# Mutating a minibinder against a META domain-containing protein

The target is a META domain-containing protein from Micrococcaceae.

Target sequence: MRGTDATGEVAWLGTDPLTVSSRKANGEWTLFVHTPCNYLQVAVSVQNDVLTQLWRMVSDRGCQEPTDDYQAWTEQLFEQPVQWKLDGDTLTLRNSHATIELKES

Starting binder: NRLVFRAGGLTLEVLNEIESPEERRDVRELMRRIVVNLLLSGEPLPAEVIIKVVDKGRSYRFRVTRHPRAQ

Modelled complex:
Amino acid sequence: MRGTDATGEVAWLGTDPLTVSSRKANGEWTLFVHTPCNYLQVAVSVQNDVLTQLWRMVSDRGCQEPTDDYQAWTEQLFEQPVQWKLDGDTLTLRNSHATIELKES
Amino acid sequence: NRLVFRAGGLTLEVLNEIESPEERRDVRELMRRIVVNLLLSGEPLPAEVIIKVVDKGRSYRFRVTRHPRAQ
């Protein structure tokens, strides 16, 4: 996977990739996101091509440098609406914080 | 006042102070949603974990304890 933000290419995504899956729970779609340190579940409202966080849950394990920064970066992505696009086997998530591209597995 | 919610072999305990009856009602409903999400997710959980939940611009921490399955 790869991603970009205001600083350019986010290099750690190449070596410590995120995983994202989805499941419907409580009548809501939930994204299951694994980061290098903790995992994250984000309940979302889906409107057209936009995901809006309703609430999120993250495991609160102590993270060592640099994975604490990776965790914070990932949570920030979902603090704003996220535009999604599925093109073949590639999922793109984009907003003003970042753009990430993931391959379907 | 602290809140505890038990269901499905899980116990959730809120670690924040709850300041009002309205907040208590909101947190109780949130805890129910969290437990359902955890039970349906299929993700393995340790016997005890602390989670952070952000809801309506408020941040809460919960202790989640998994009870051993009885024979």
């Amino acid at each position: 996977m790869r991603g970009t933000d205001a600083t350019g290419e986010v290099a750690w995504l190449g070596t410590d990739p995120l995983t994202v899956s989805s499941r419907k729970a409580n009548g809501e779609w939930t994204l299951f996101v694994h980061t290098p340190c903790n995992y994250l579940q984000v309940a979302v409202s889906v409107q057209n091509d936009v995901l809006t966080q309703l609430w999120r849950m993250v495991s609160d394990r102590g993270c060592q440098e640099p994975t604490d920064d990776y965790q914070a970066w990932t949570e920030q992505l979902f603090e704003q609406p996220v535009q999604w696009k599925l093109d073949g086997d590639t999922l793109t998530l984009r907003n003003s914080h970042a753009t990430i591209e993931l391959k379907e597995s | 006042n602290r809140l505890v919610f038990r269901a499905g072999g899980l116990t959730l305990e809120v670690l924040n102070e709850i300041e009002s009856p309205e907040e208590r009602r909101d947190v109780r409903e949130l805890m129910r949603r969290i437990v359902v999400n955890l039970l349906l997710s299929g993700e393995p959980l340790p016997a005890e974990v602390i989670i952070k939940v952000v809801d309506k611009g408020r941040s809460y921490r919960f202790r989640v304890t998994r009870h051993p399955r009885a024979q």

All structures and effects on binding are computed, not measured, and reflect how a structure prediction model rates each interface.

## Trial 1: I50V, K52D

Problem: The starting binder, our first reference, has no reliable docked position. What happens when its third strand takes the mutations I50V and K52D?

Solution: The rank is essentially unchanged, and the reference stays. The variant is no more clearly placed, leaving no contacts to interpret.

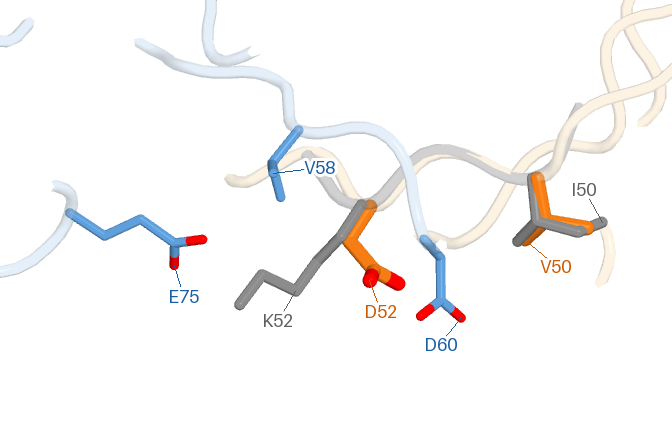
K52D and I50V with target V58, D60 and E75; close-ups show old side chains in gray, new ones in orange and target residues in blue. Only one of the repeated predictions is pictured each time, with dashes for its possible hydrogen bonds; some don't hold up in repeat predictions, and the text doesn't count them.

## Trial 2: E29Y, K52Y

Problem: Neither helix residue E29 nor strand residue K52 has a known partner. How does making both tyrosine affect the binder?

Solution: It ranks higher and becomes the reference. Y52 pairs its backbone with target V58, rests against V58, D60 and E75, and hydrogen-bonds to E75. Y29 finds no lasting contact, so Y52 is the likelier contributor, though it is not tested alone.

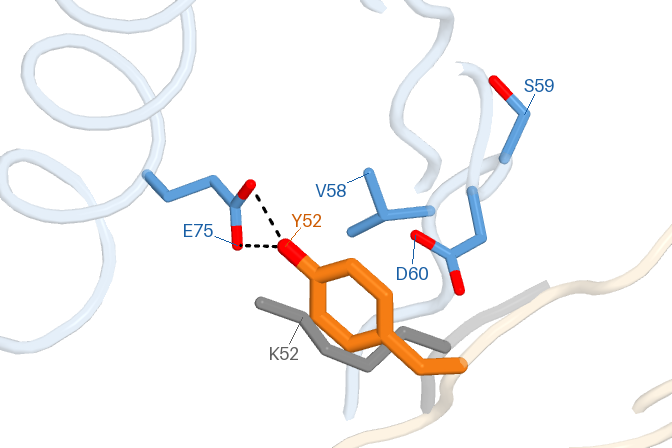
K52Y with target V58, S59, D60 and E75.

## Trial 3: I50V, Y52F

Problem: Binder I50 lies against target D60, their backbones hydrogen-bonded, while Y52 reaches target E75. What follows from trimming both?

Solution: Predicted binding is weaker, so the reference stays. The docking becomes uncertain. Phenylalanine lacks the hydroxyl that can bond to E75, a plausible cause, though the smaller valine may also matter.

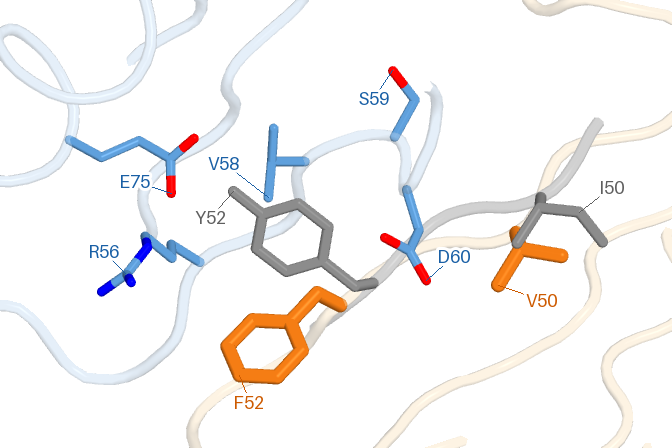
Y52F and I50V with target R56, V58, D60 and E75.

## Trial 4: L30Q, E43F

Problem: In the binder, helix residue L30 touches target W55, and loop residue E43 hydrogen-bonds to target H34. How do glutamine and phenylalanine compare?

Solution: The pair is predicted to stabilize the complex and is kept. F43 settles against target Y39, while Q30 leaves W55 and binder R33 loses its salt bridge to target E28. Aromatic packing may compensate, but the contacts do not clearly explain the gain.

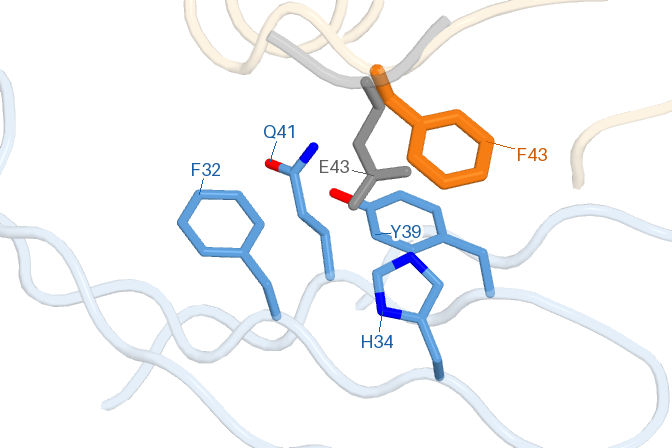
E43F with target F32, H34, Y39 and Q41.

## Trial 5: I51L, K56A, R61H

Problem: Binder I51 contacts target M57, K56 grazes target L54, and R61, on the fourth strand, forms a salt bridge with target D60. What does replacing all three do?

Solution: The variant ranks far lower and is dropped. It has no dependable placement. Mostly uncharged histidine would struggle to maintain the salt bridge, and leucine favors strands less than isoleucine; either could contribute.

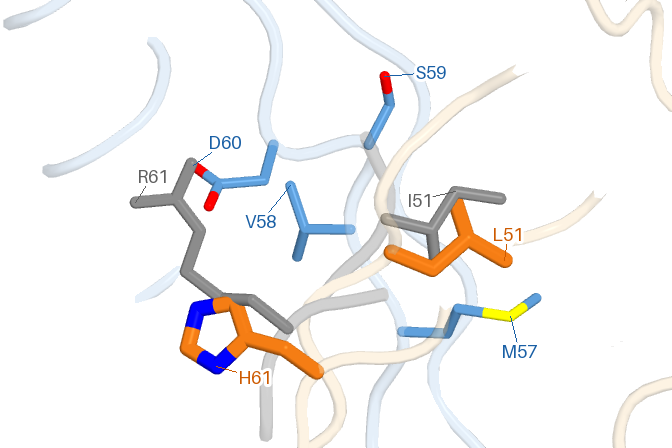
I51L and R61H with target M57, V58, S59 and D60.

## Trial 6: G8R, E17P, F43E, D55F

Problem: Binder loop residues G8 and E17 have no regular target partners, F43 touches target Y39, and strand residue D55 touches target W55. How do these four mutations fare?

Solution: They are superior by the score and carry forward. R8 and P17 make no lasting contacts, E43 retains Y39, and the R33 salt bridge to target E28 returns. Binder F55 meets target W55, whose ring probably suits an aromatic neighbor better than a carboxylate, though credit cannot be divided.

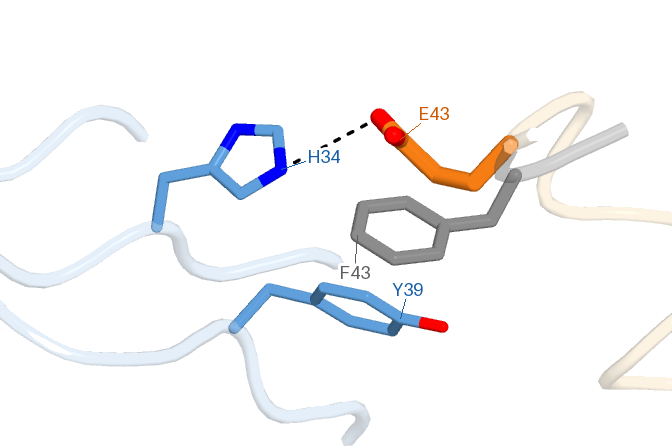
F43E with target H34 and Y39.

## Trial 7: F5V, Q30L, V49I

Problem: Binder Q30 now touches target W55, while strand residues F5 and V49 lack steady partners. What is the effect of mutating all three?

Solution: Predicted binding is stronger, giving a new reference. L30 lies against W55, I49 brushes target S59 and R61, and V5 remains unengaged. Binder Y29 also gains a hydrogen bond to target E28. Leucine may suit the tryptophan, yet its removal accompanied a gain in trial 4, so the cause is uncertain.

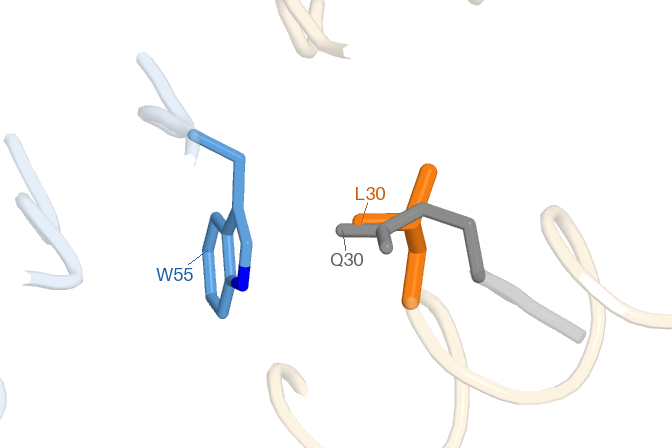
Q30L with target W55.

## Trial 8: R33K, I34H, V54K, R61V

Problem: Binder R33 and R61 form salt bridges with target E28 and D60, respectively. I34 covers target W55 and M57, and V54 pairs with target R56. What happens when all four change?

Solution: The set is predicted to destabilize the complex greatly and is discarded. No trustworthy docking remains. Possible causes include polar histidine on a hydrophobic patch, lysine beside positive R56, and valine's inability to form a salt bridge.

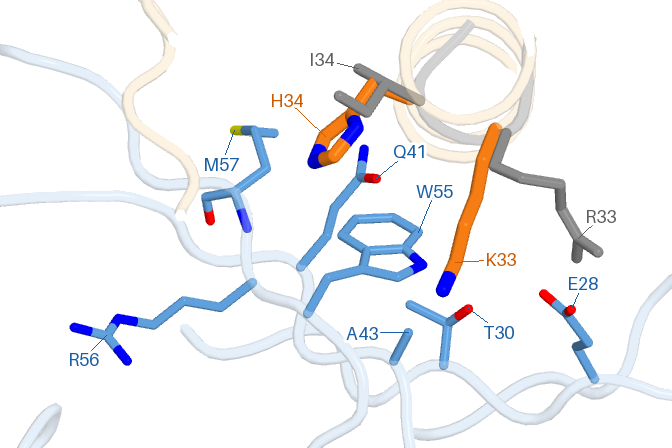
R33K and I34H, laid onto the earlier design's pose, with target E28, T30, Q41, W55 and M57.

## Trial 9: N37Y, L38W

Problem: On the binder's helix, N37 hydrogen-bonds to target T30 and Q41 and touches F32, while L38 meets target Y39. How do large aromatics perform here?

Solution: They are far inferior by the score, and the reference holds. Y37 bonds to target E28 and touches T30 and W55, keeping a backbone bond to Q41. W38 meets target M57 instead of Y39. Binder Y29 and I34 also lose contacts, suggesting that the bulk shifts the helix.

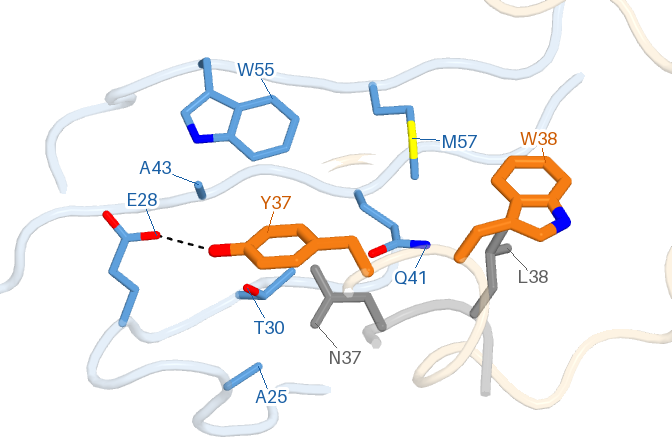
N37Y and L38W with target E28, T30, Q41, W55 and M57.

## Trial 10: Y29L, N37A, Y52R, V54E

Problem: Binder Y29 hydrogen-bonds to target E28, N37 to T30 and Q41, and Y52 to E75; V54 pairs with target R56. Where does this variant rank?

Solution: It ranks lower and is set aside. L29 loses E28, and A37 cannot make side-chain hydrogen bonds. R52 forms a salt bridge with E75 but approaches positive target R56, while E54 nears negative target E79. Lost bonds and repulsion probably outweigh the new bridge.

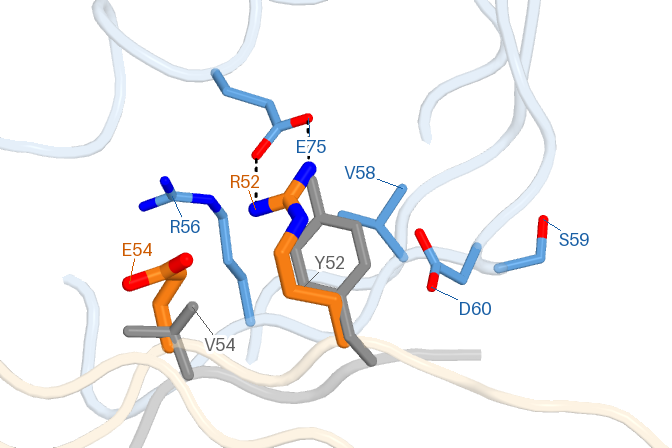
Y52R and V54E with target R56, V58, D60 and E75.

## Trial 11: E43M, I50Q

Problem: Binder E43 hydrogen-bonds to target H34 and touches Y39, and I50 rests on target D60. What do methionine and glutamine do in their places?

Solution: Predicted binding is much weaker, leaving the reference in place. M43 keeps only Y39, and Q50 only the backbone bond to D60. Binder N37 and L38 also lose packing. Losing H34 may matter, although F43 did without it in trial 4.

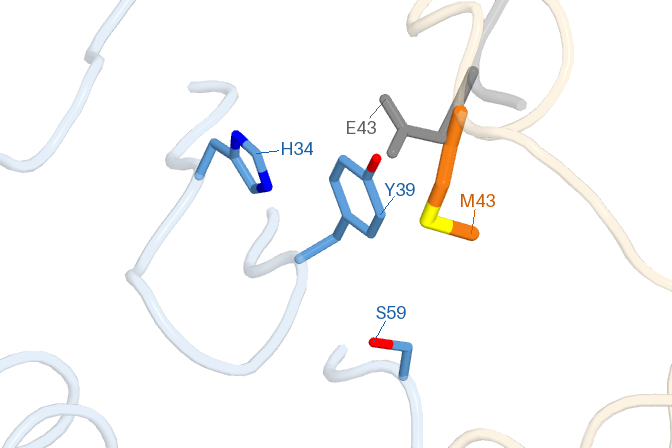
E43M with target H34, Y39 and S59.

## Trial 12: E43D, R61Q

Problem: Binder E43 reaches target H34, and binder R61 pairs with the charge of target D60. What comes of shortening one and neutralizing the other?

Solution: The variant ranks much lower and is not kept. D43 touches target Y39 but seems too short for H34, and Q61 has no steady partner. Either lost polar link could be responsible.

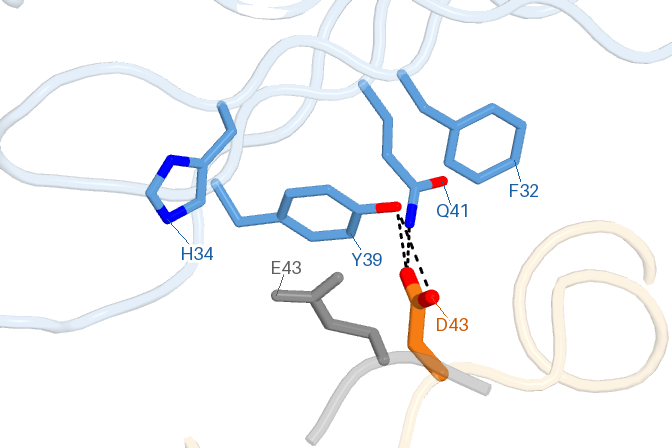
E43D with target F32, H34, Y39 and Q41.

## Trial 13: I51G, Y52T

Problem: Binder I51 sits against target M57 and S59, and Y52 against V58 and D60, bonding to E75. How do smaller residues fare?

Solution: The mutations are predicted to destabilize the complex severely, so the reference stands. G51 only skims the target, and T52 retains just its backbone bond to V58. Strand pairing apparently needs side-chain support, and flexible glycine may also loosen the strand.

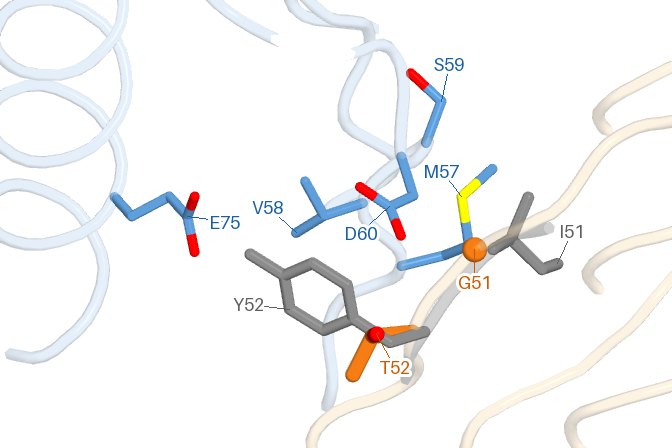
Y52T and I51G with target M57, V58, S59, D60 and E75.

## Trial 14: N16D, I50E, F62L

Problem: Binder I50 contacts target D60, whereas loop residue N16 and strand residue F62 have no consistent partners. What do these mutations change?

Solution: The score is about level, and the reference stays. D16 and L62 remain unengaged. E50 keeps the backbone bond to D60 despite their like charges, suggesting some tolerance in this side chain.

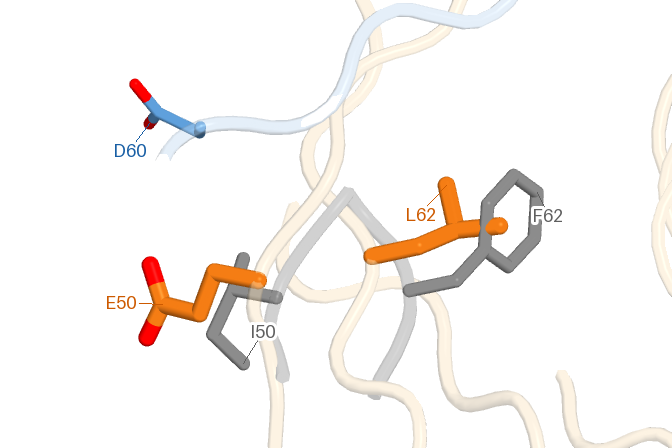
I50E and F62L with target D60.

## Trial 15: V14S, N16D, I50E

Problem: N16D and I50E, the latter beside target D60, now join V14S on the binder's second strand, where V14 has no steady target contact. How does this combination compare?

Solution: It ranks higher and becomes the reference. S14 and D16 do not engage the target, and E50 again bonds to the D60 backbone. Contacts do not explain the gain; the contrast with trial 14 points to adding S14 or retaining F62.

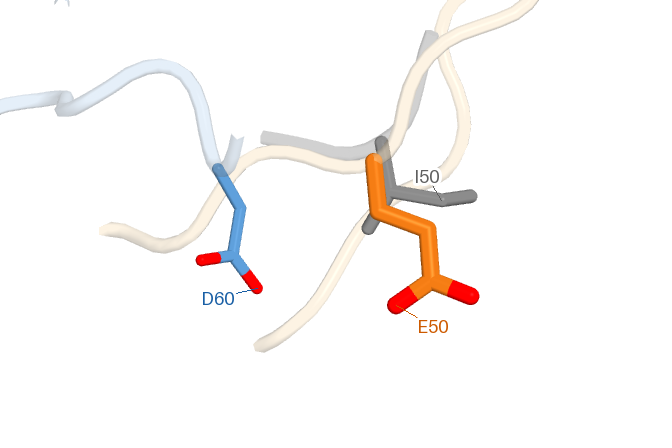
I50E with target D60.

## Trial 16: I49Y, Y52R

Problem: Binder I49 lightly touches target S59, D60 and R61, and Y52 hydrogen-bonds to target E75. What follows from these substitutions?

Solution: The variant is inferior by the score and is dropped. Y49 makes no lasting contact. R52 again bridges to E75, but loses D60 packing and nears target R56. Repulsion would fit both R52 trials, though neither isolates it.

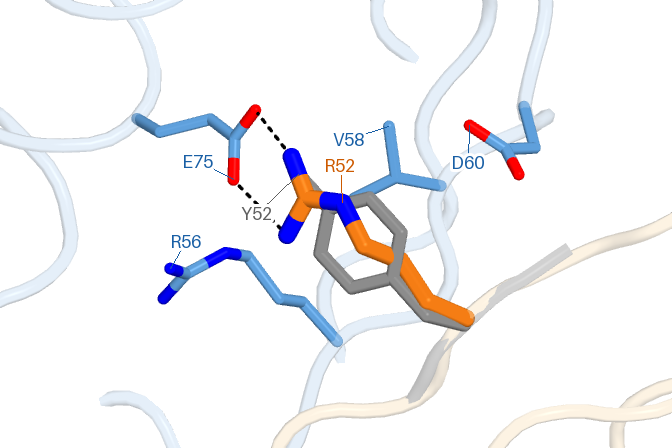
Y52R with target R56, V58, D60 and E75.

## Trial 17: I49T, V53T

Problem: Binder I49 skirts target S59, D60 and R61, while V53 rests on target M57. What if both become threonine?

Solution: Predicted binding is far weaker, and the reference is retained. T49 loses its light contacts, while T53 still meets M57. A hydroxyl against nonpolar methionine may be costly, but the contacts hardly explain so large a drop.

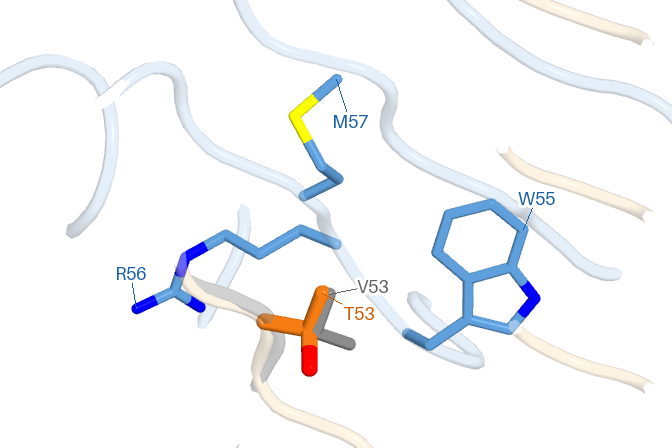
V53T with target W55, R56 and M57.

## Trial 18: I34M, V53Y

Problem: Binder I34 covers target W55 and M57 and has a backbone hydrogen bond with Q41; V53 also touches M57. How do longer side chains compare?

Solution: They rank far lower and are discarded. M34 keeps only M57, while Y53 spreads over W55 and M57. Binder Y29 and N37 lose hydrogen bonds, so crowding may displace the helix.

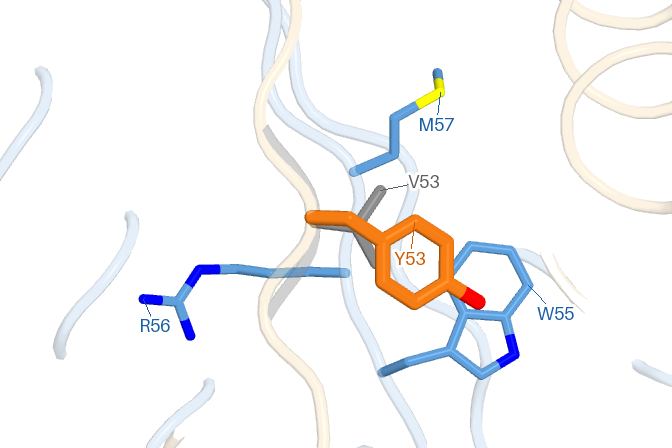
V53Y with target W55, R56 and M57.

## What this target wants from a binder

The best design comes from trial 15. It ranks far above the start and has a confidently predicted interface.

Final binder: NRLVVRARGLTLESLDPIESPEERRDVRYLMRRIVVNLLLSGEPLPAEIEIYVVFKGRSYRFRVTRHPRAQ

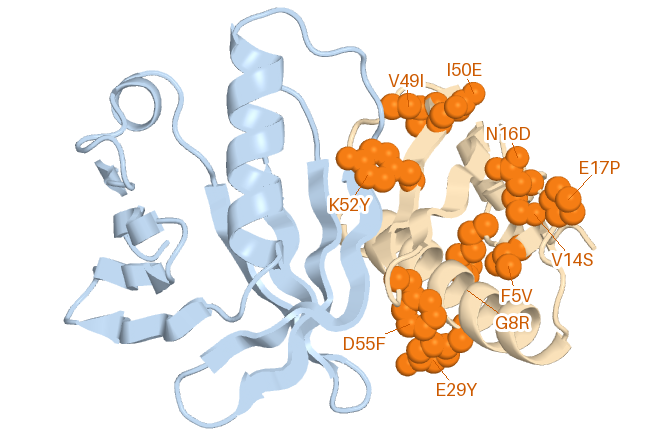
The final complex, with the target pale blue, the binder pale orange and side chains that differ from the start as orange spheres.

The predictions favor a binder strand whose positions 50, 52 and 54 pair with the backbone of target D60, V58 and R56. Tyrosine suits position 52, combining packing with a hydrogen bond to target E75, while position 50 accepts isoleucine or glutamate.

They also favor hydrophobic cover for target W55 and M57, supplied by binder L30, I34, I51, V53 and F55, with compact, branched side chains at 34, 51 and 53. Binder L38 adds packing on target Y39. Around these, polar binder residues supply hydrogen bonds and charge pairing: Y29 and R33 with target E28, N37 with Q41, and E43 with H34.

Although mutations are always tested in groups, the predictions argue against bulky aromatics at binder positions 37, 38 and 53, polar residues at 34 and 53, small residues at 51 and 52, and arginine at 52. They also favor keeping binder R61: every variant replacing it ranks far lower, even though its salt bridge to target D60 is not among the final contacts.